Client: How does a binder grip a site where greasy side chains sit among polar and charged ones? My target is a DUF3343 domain-containing protein from Sporomusaceae, and my binder is a nanobody.

Target: MPYWVITFPSVYQAYRAEKLLLQAGLPGKLIAVPRQLSGSCEGLALRLESEETARQAVECLKQAGVPLLKEAFSIAK

Starting nanobody: QVQLQESGGGLVQPGGSLRLSCAASGSISNIILMGWYRQTPGNQRELVATILSSGSIIYADSLKGRFTISRENAENTVYLQMNSLKPEDTAIYYCKYLLLLSPDVLVSYWGQGTQVTVSS

A model of the two together, with the target as the first chain:
């Protein structure tokens, strides 16, 4: 089953996003950026378990002014 | 400062319905989300439903289809329609607003809670 990942321009923004999403009822898990991703990303990403929660998380983060590097996308397990 | 007024709780029979209301007043700024949580003694507050400023809605998986969150156009009032109530829905229901007061400053406001009791 795939999981969904959001990436950030810095570790600070990844932690900020985790705290915000916890308050919103959308807790994501901080993980190392998956090796399937091409390009240079910061070392942390947020993992979410469904497309719906990932989409809602992106909306919430954008509304709160949290900058994103890559918006939610799926990673095959 | 923001004040939240909850109403609509009470005693209901299994299978019944209740509609909770949460009216917000005071200095209301950029709302990120509004929502409902519930709590039973000895447990942490659990999500029931939230509505994002965009209109997107998040429900707890177990409550999907029985509960509906909605809001007024002015975004000063959020509602929770609870249908097909079960004894396990008995809890104190809290409303929550999350506001962005300034860049990087998020503040949560909680209501005092309203008791919902579903008699077996």
């Amino acid at each position: 089953m795939p999981y969904w990942v959001i990436t950030f321009p810095s570790v600070y923004q990844a932690y900020r996003a985790e705290k915000l999403l916890l308050q919103a009822g959308l807790p994501g898990k901080l993980i190392a950026v998956p090796r399937q991703l091409s390009g240079s990303c910061e070392g942390l990403a947020l993992r979410l378990e469904s497309e719906e929660t990932a989409r809602q998380a992106v909306e919430c983060l954008k509304q709160a002014g949290v900058p994103l590097l890559k918006e939610a996308f799926s990673i095959a397990k | 400062q923001v004040q939240l007024q909850e109403s609509g709780g009470g005693l209901v029979q299994p299978g019944g319905s209740l509609r909770l209301s949460c009216a917000a007043s005071g200095s209301i700024s950029n709302i990120i989300l509004m929502g409902w949580y519930r709590q039973t003694p000895g447990n942490q507050r659990e999500l029931v439903a939230t509505i994002l400023s965009s209109g997107s809605i998040i429900y707890a998986d177990s409550l999907k289809g029985r509960f509906t969150i909605s809001r007024e156009n002015a975004e000063n009032t959020v509602y929770l329609q609870m249908n097909s109530l079960k004894p396990e829905d008995t809890a104190i229901y809290y409303c929550k607003y999350l506001l962005l007061l300034s860049p990087d400053v998020l503040v949560s406001y909680w209501g005092q809670g309203t008791q919902v009791t579903v008699s077996s």

Consultant: It has to cover the nonpolar surface while giving nearby polar groups partners to replace water. Here the target's L20, A24, L26, C60 and A64 lie among R16, Q23, Q56, E59 and Q63, mostly on helices. All structures and binding effects here are predicted; none of these binders has been made or tested. Numbering is sequential along each chain, not an antibody scheme.

Client: The starting nanobody is our first template. What does L33F/I57T do?

Consultant: It gives a predicted gain and becomes the template. In CDR1, L33 touches target A24, while F33 reaches Q23 too, plausibly because a ring covers more helix surface. In CDR2, T57 keeps the backbone hydrogen bond to target Q56. Neighbouring contacts also rearrange, so neither substitution can take sole credit.

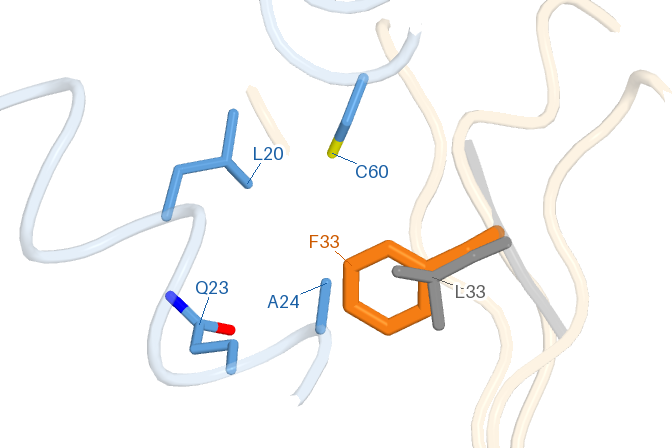
L33F beside target L20, Q23, A24 and C60, with the old side chain gray, the new one orange and target residues blue. Dashes in these pictures mark polar contacts in a single prediction; the text follows the consensus of the predictions, so the two can differ.

Client: What about S54D/S56N in CDR2?

Consultant: The modelled interface is about as good as before, and the template stays. The serines hydrogen-bond to target E59 and Q56, respectively. D54 instead puts a negative charge near E59, and N56 has no steady partner. The pose shifts, and new contacts from binder I32 and F33 may compensate.

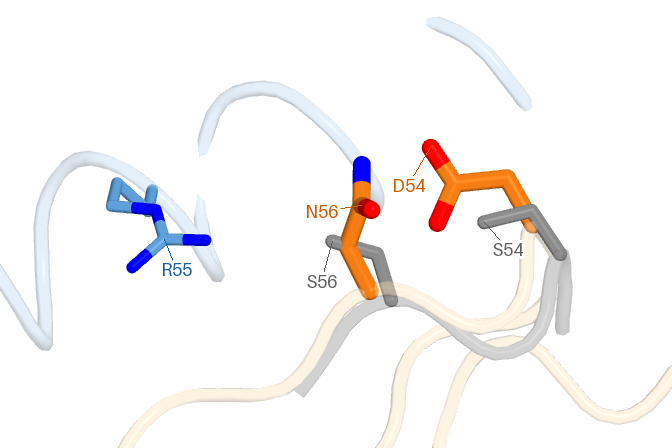
S54D/S56N with target R55, the old binder laid onto the new pose.

Client: And S54L/S56R at the same positions?

Consultant: That brings a large predicted loss, so we keep the serines. The variant has no reliable placement, leaving no new contacts to read. Leucine's side chain cannot hydrogen-bond to target E59, and arginine is far longer than serine; either could matter.

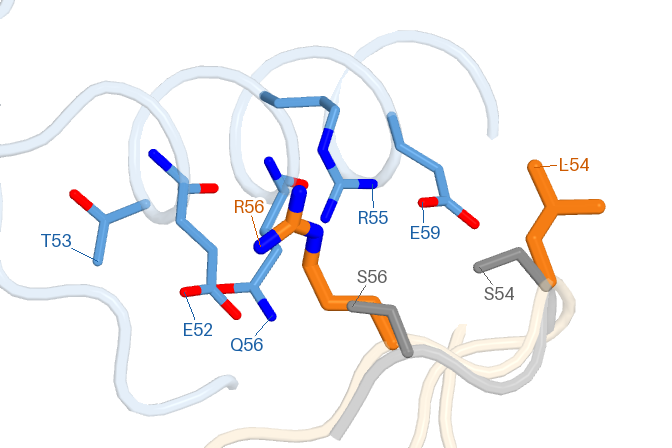
S54L/S56R laid onto the earlier pose, near target R55, Q56 and E59.

Client: How does F33L/L98P fare?

Consultant: The modelled interface deteriorates sharply, and the variant is dropped. No convincing pose emerges. It removes the ring lying against target Q23 and A24, while proline constrains the CDR3 backbone where L98 only grazes target L20. The two effects cannot be separated here.

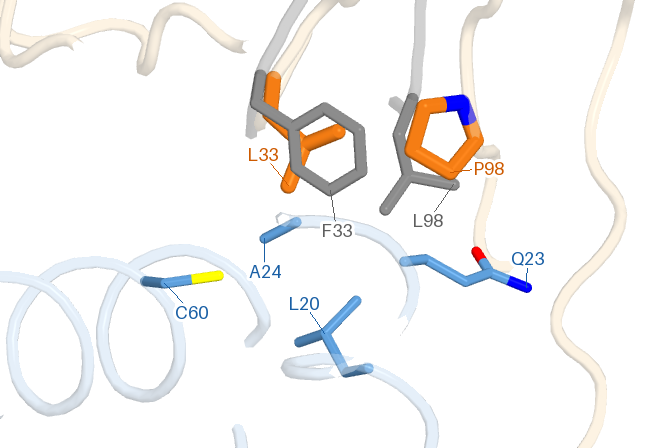
F33L/L98P beside target L20, Q23, A24 and C60.

Client: What happens with I32F/I58Y/L106V?

Consultant: A large predicted loss leaves the template unchanged. Binder position 32 moves from target Q63 and A64 to E59, C60 and Q63. Position 58 leaves G25, L26 and Q56 for E52, and position 106 leaves A64 for Q23 and A24. The bulkier rings may force this shift, which also costs binder T50 and S54 their hydrogen bonds.

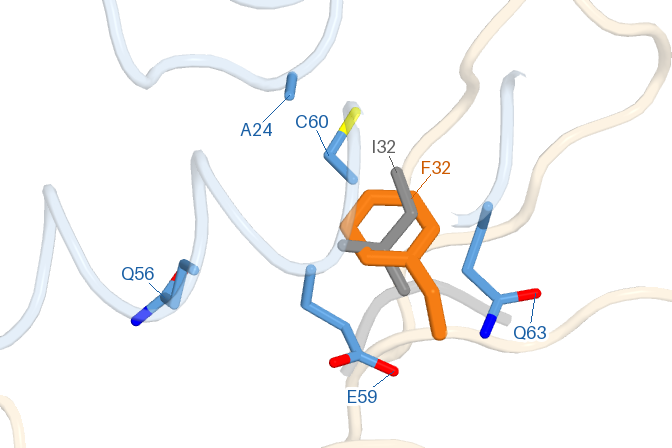
I32F near target E59, C60 and Q63, the old binder laid onto the new pose.

Client: And L98P/L100F, both in CDR3?

Consultant: The prediction is essentially unchanged, so the template stands. P98 rests against target L20 and Q23, while F100 trades the leucine's contact with A64 for R16 and L20. Binder D104 loses its salt bridge to R16, but P103 gains a backbone hydrogen bond there. These exchanges seem to balance, and proline at 98 is evidently tolerable in this setting.

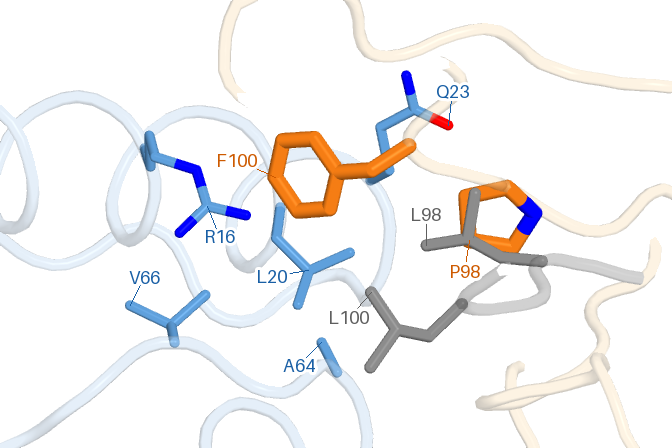
L98P/L100F near target R16, L20 and Q23, the old binder laid onto the new pose.

Client: What comes of I32R/L52I?

Consultant: A large predicted loss, and we set it aside. In the template, I32 lies against target Q63 and A64, and CDR2's L52 against Q56 and E59. The variant finds no dependable pose. A long charged side chain at 32 may fit poorly, as may branching next to the backbone at 52.

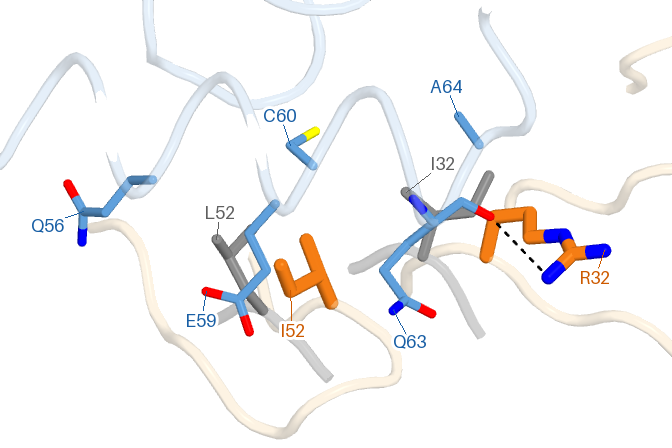
I32R/L52I beside target Q56, E59, Q63 and A64.

Client: How about I32V/L98Y?

Consultant: The modelled interface improves, making this the template. V32 keeps the contacts with target Q63 and A64, while Y98 settles against L20, which the leucine only brushed. An aromatic face covering that nonpolar side chain is a plausible reason, though the substitutions come together.

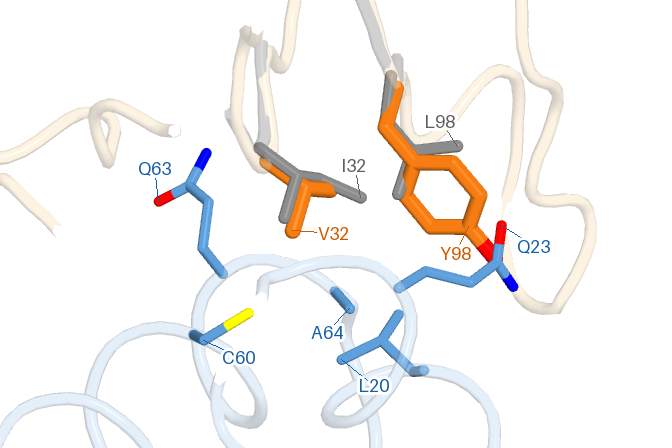
I32V/L98Y beside target L20, Q63 and A64.

Client: What does V32I/S56I do?

Consultant: It produces a large predicted loss and is not carried forward. Position 32 still meets target Q63 and A64. Binder I56 touches target Q56 but cannot make the serine's hydrogen bond, and the backbone bonds from binder I31 and T57 disappear. Since earlier templates accommodate I32, I suspect S56I.

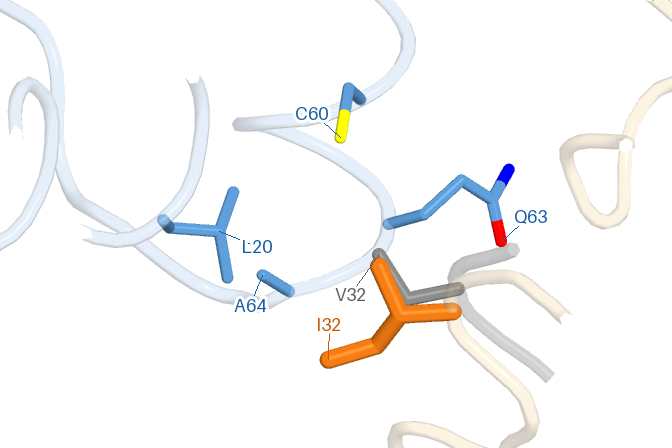
V32I beside target C60, Q63 and A64.

Client: And V32Y/L100F?

Consultant: The modelled interface deteriorates badly, so the template holds. No trustworthy pose remains. Both original side chains touch target A64, and two rings there may be too crowded. F100 appears earlier without a net penalty, which casts suspicion on Y32, although the surroundings differ.

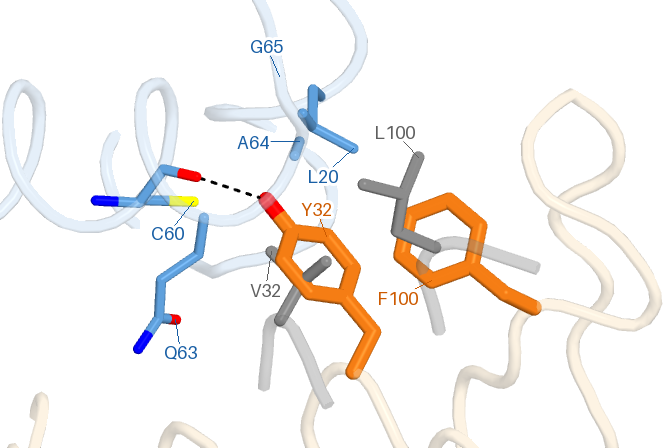
V32Y/L100F beside target Q63, A64 and G65.

Client: What is the result of V32I/I58V/L106W?

Consultant: A predicted gain, and we adopt it as the template. I32 touches target A64, and V58 keeps G25 and L26 while giving up Q56. In CDR3, L106 reaches only A64, whereas W106 spreads across R16, L20, A64 and V66 and hydrogen-bonds to the A64 backbone. Tryptophan's broad ring and NH donor suit such a mixed patch, making it the likeliest contributor of the three.

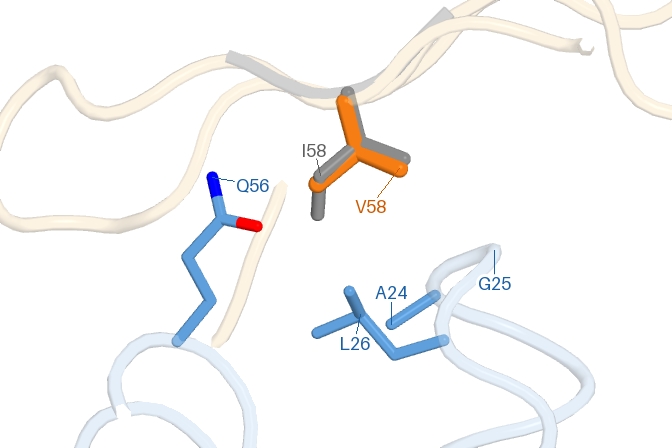
I58V beside target G25, L26 and Q56.

Client: How does L52Y/Y98N turn out?

Consultant: It suffers a large predicted loss and is discarded. Its position on the target is uncertain. Tyrosine may be too bulky where L52 fits against target Q56 and C60, and polar asparagine is probably a poor replacement for the ring covering L20.

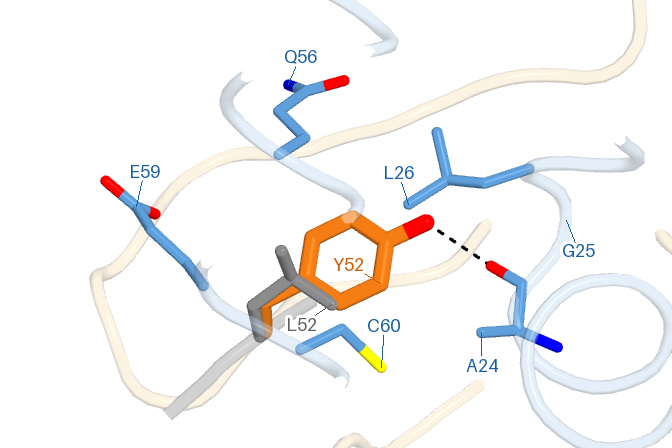
L52Y beside target Q56, E59 and C60.

Client: What about S56I/D104G/W106L?

Consultant: The modelled interface deteriorates markedly, and we keep the template. Binder I56 trades the hydrogen bond to target Q56 for simple contact. G104 hardly reaches R16, where aspartate forms a salt bridge, and L106 retains only A64 from the tryptophan's patch. Each removes a polar interaction, so the cost may be shared.

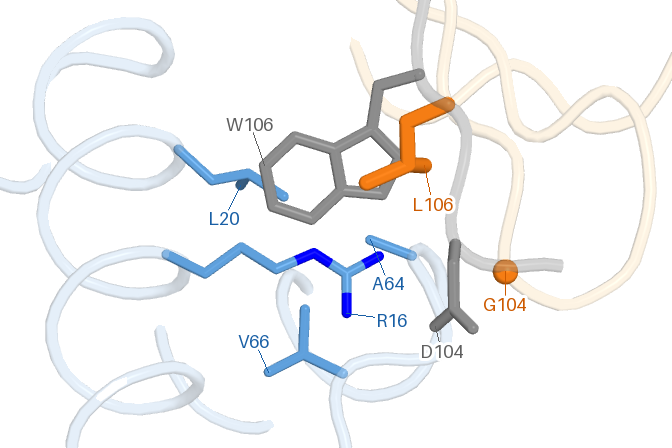
D104G/W106L beside target R16, L20, A64 and V66.

Client: And F33L/W106F?

Consultant: The predicted loss is large, so neither is kept. L33 holds target A24 but loses Q23. F106 still meets R16 and A64, but misses L20 and V66 and has no ring NH to offer the A64 backbone. Less coverage at both positions probably outweighs the new contacts from binder I32 and Y98.

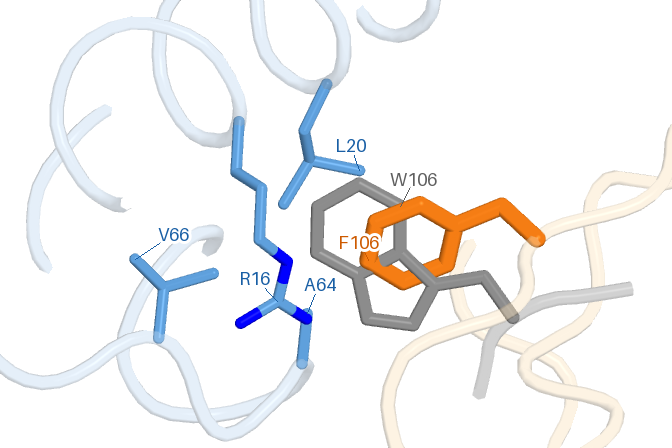
W106F beside target R16, L20, A64 and V66.

Client: What follows from L52D/S53T/L100S?

Consultant: A steep deterioration of the modelled interface, with the template unchanged. There is no credible pose to inspect. The original residues touch target Q56 and C60, Q63, and A64, respectively. Replacing both leucines with polar residues likely sacrifices nonpolar contact, and D52 could repel nearby target E59. The role of T53 is unclear.

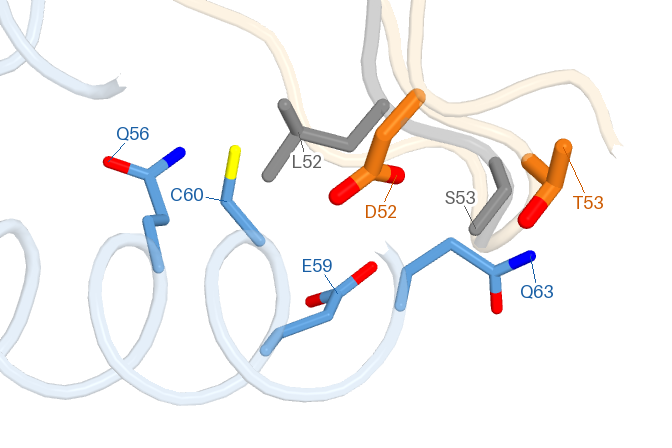
L52D/S53T laid onto the earlier pose, near target Q56, E59, C60 and Q63.

Client: How does I32Y/W106L do?

Consultant: It shows a large predicted loss and is left behind. The variant has no well-defined placement. It puts a ring where compact I32 meets target A64, and removes the tryptophan's broad contact and hydrogen bond on the same patch. Either could be responsible.

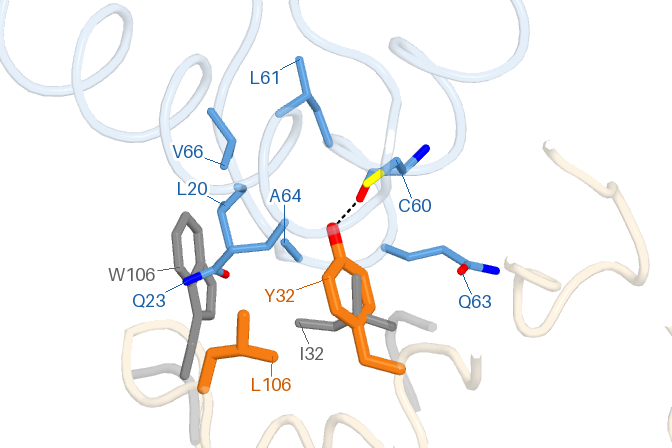
I32Y/W106L beside target L20, Q63, A64 and V66.

Client: And I31L/I32N in CDR1?

Consultant: The modelled interface deteriorates greatly, and the template remains. No pose can be assigned with confidence. I31 bonds to target Q63 through its backbone, which leucine could also do, so contacts alone say little about that substitution. N32 may be too polar for the spot against target A64.

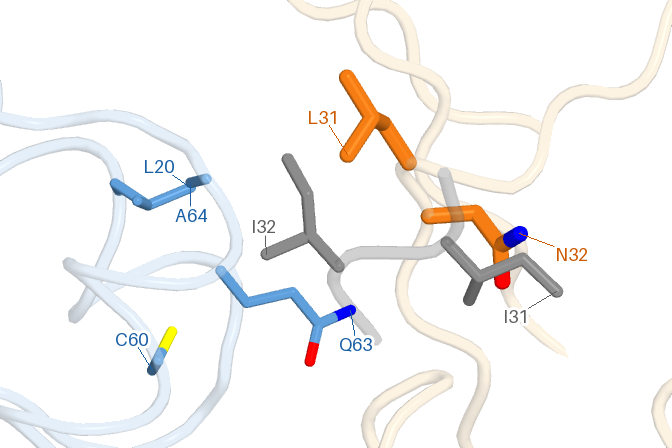
I31L/I32N beside target C60, Q63 and A64.

Client: Which design comes out best overall?

Consultant: The one carrying L33F/I57T/I58V/L98Y/L106W, with position 32 back at isoleucine. It shows a large predicted gain over the start, though confidence in its interface is only moderate.

Final nanobody: QVQLQESGGGLVQPGGSLRLSCAASGSISNIIFMGWYRQTPGNQRELVATILSSGSTVYADSLKGRFTISRENAENTVYLQMNSLKPEDTAIYYCKYYLLLSPDVWVSYWGQGTQVTVSS

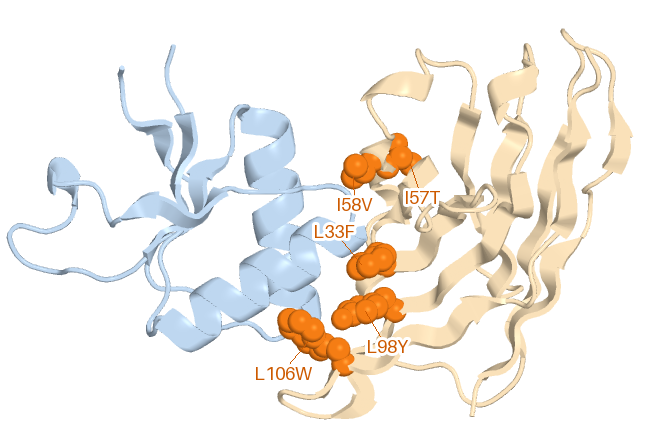
The whole final complex, with the target pale blue, the binder pale orange and side chains that differ from the start as orange spheres.

Client: So what does this target want from a binder?

Consultant: The predictions favor aromatic side chains at selected binder positions: F33 over target Q23 and A24, Y98 against L20, and W106 across R16, L20, A64 and V66. They favor aliphatic ones alongside: isoleucine or valine at 32 by target A64, leucine at 52 by Q56 and C60, and isoleucine or valine at 58 by G25 and L26.

Polar partners complete the modelled interface. Binder S54 and S56 bond to target E59 and Q56, Y37 and K96 to Q23, and D104 pairs with R16, although some variants give up the serine bonds or the salt bridge without net loss.

The predictions argue against aromatic or polar residues at 32, replacing L52, isoleucine or arginine at 56, and shrinking F33 or W106. Every variant combines substitutions, so these preferences are inferred from patterns across the variants.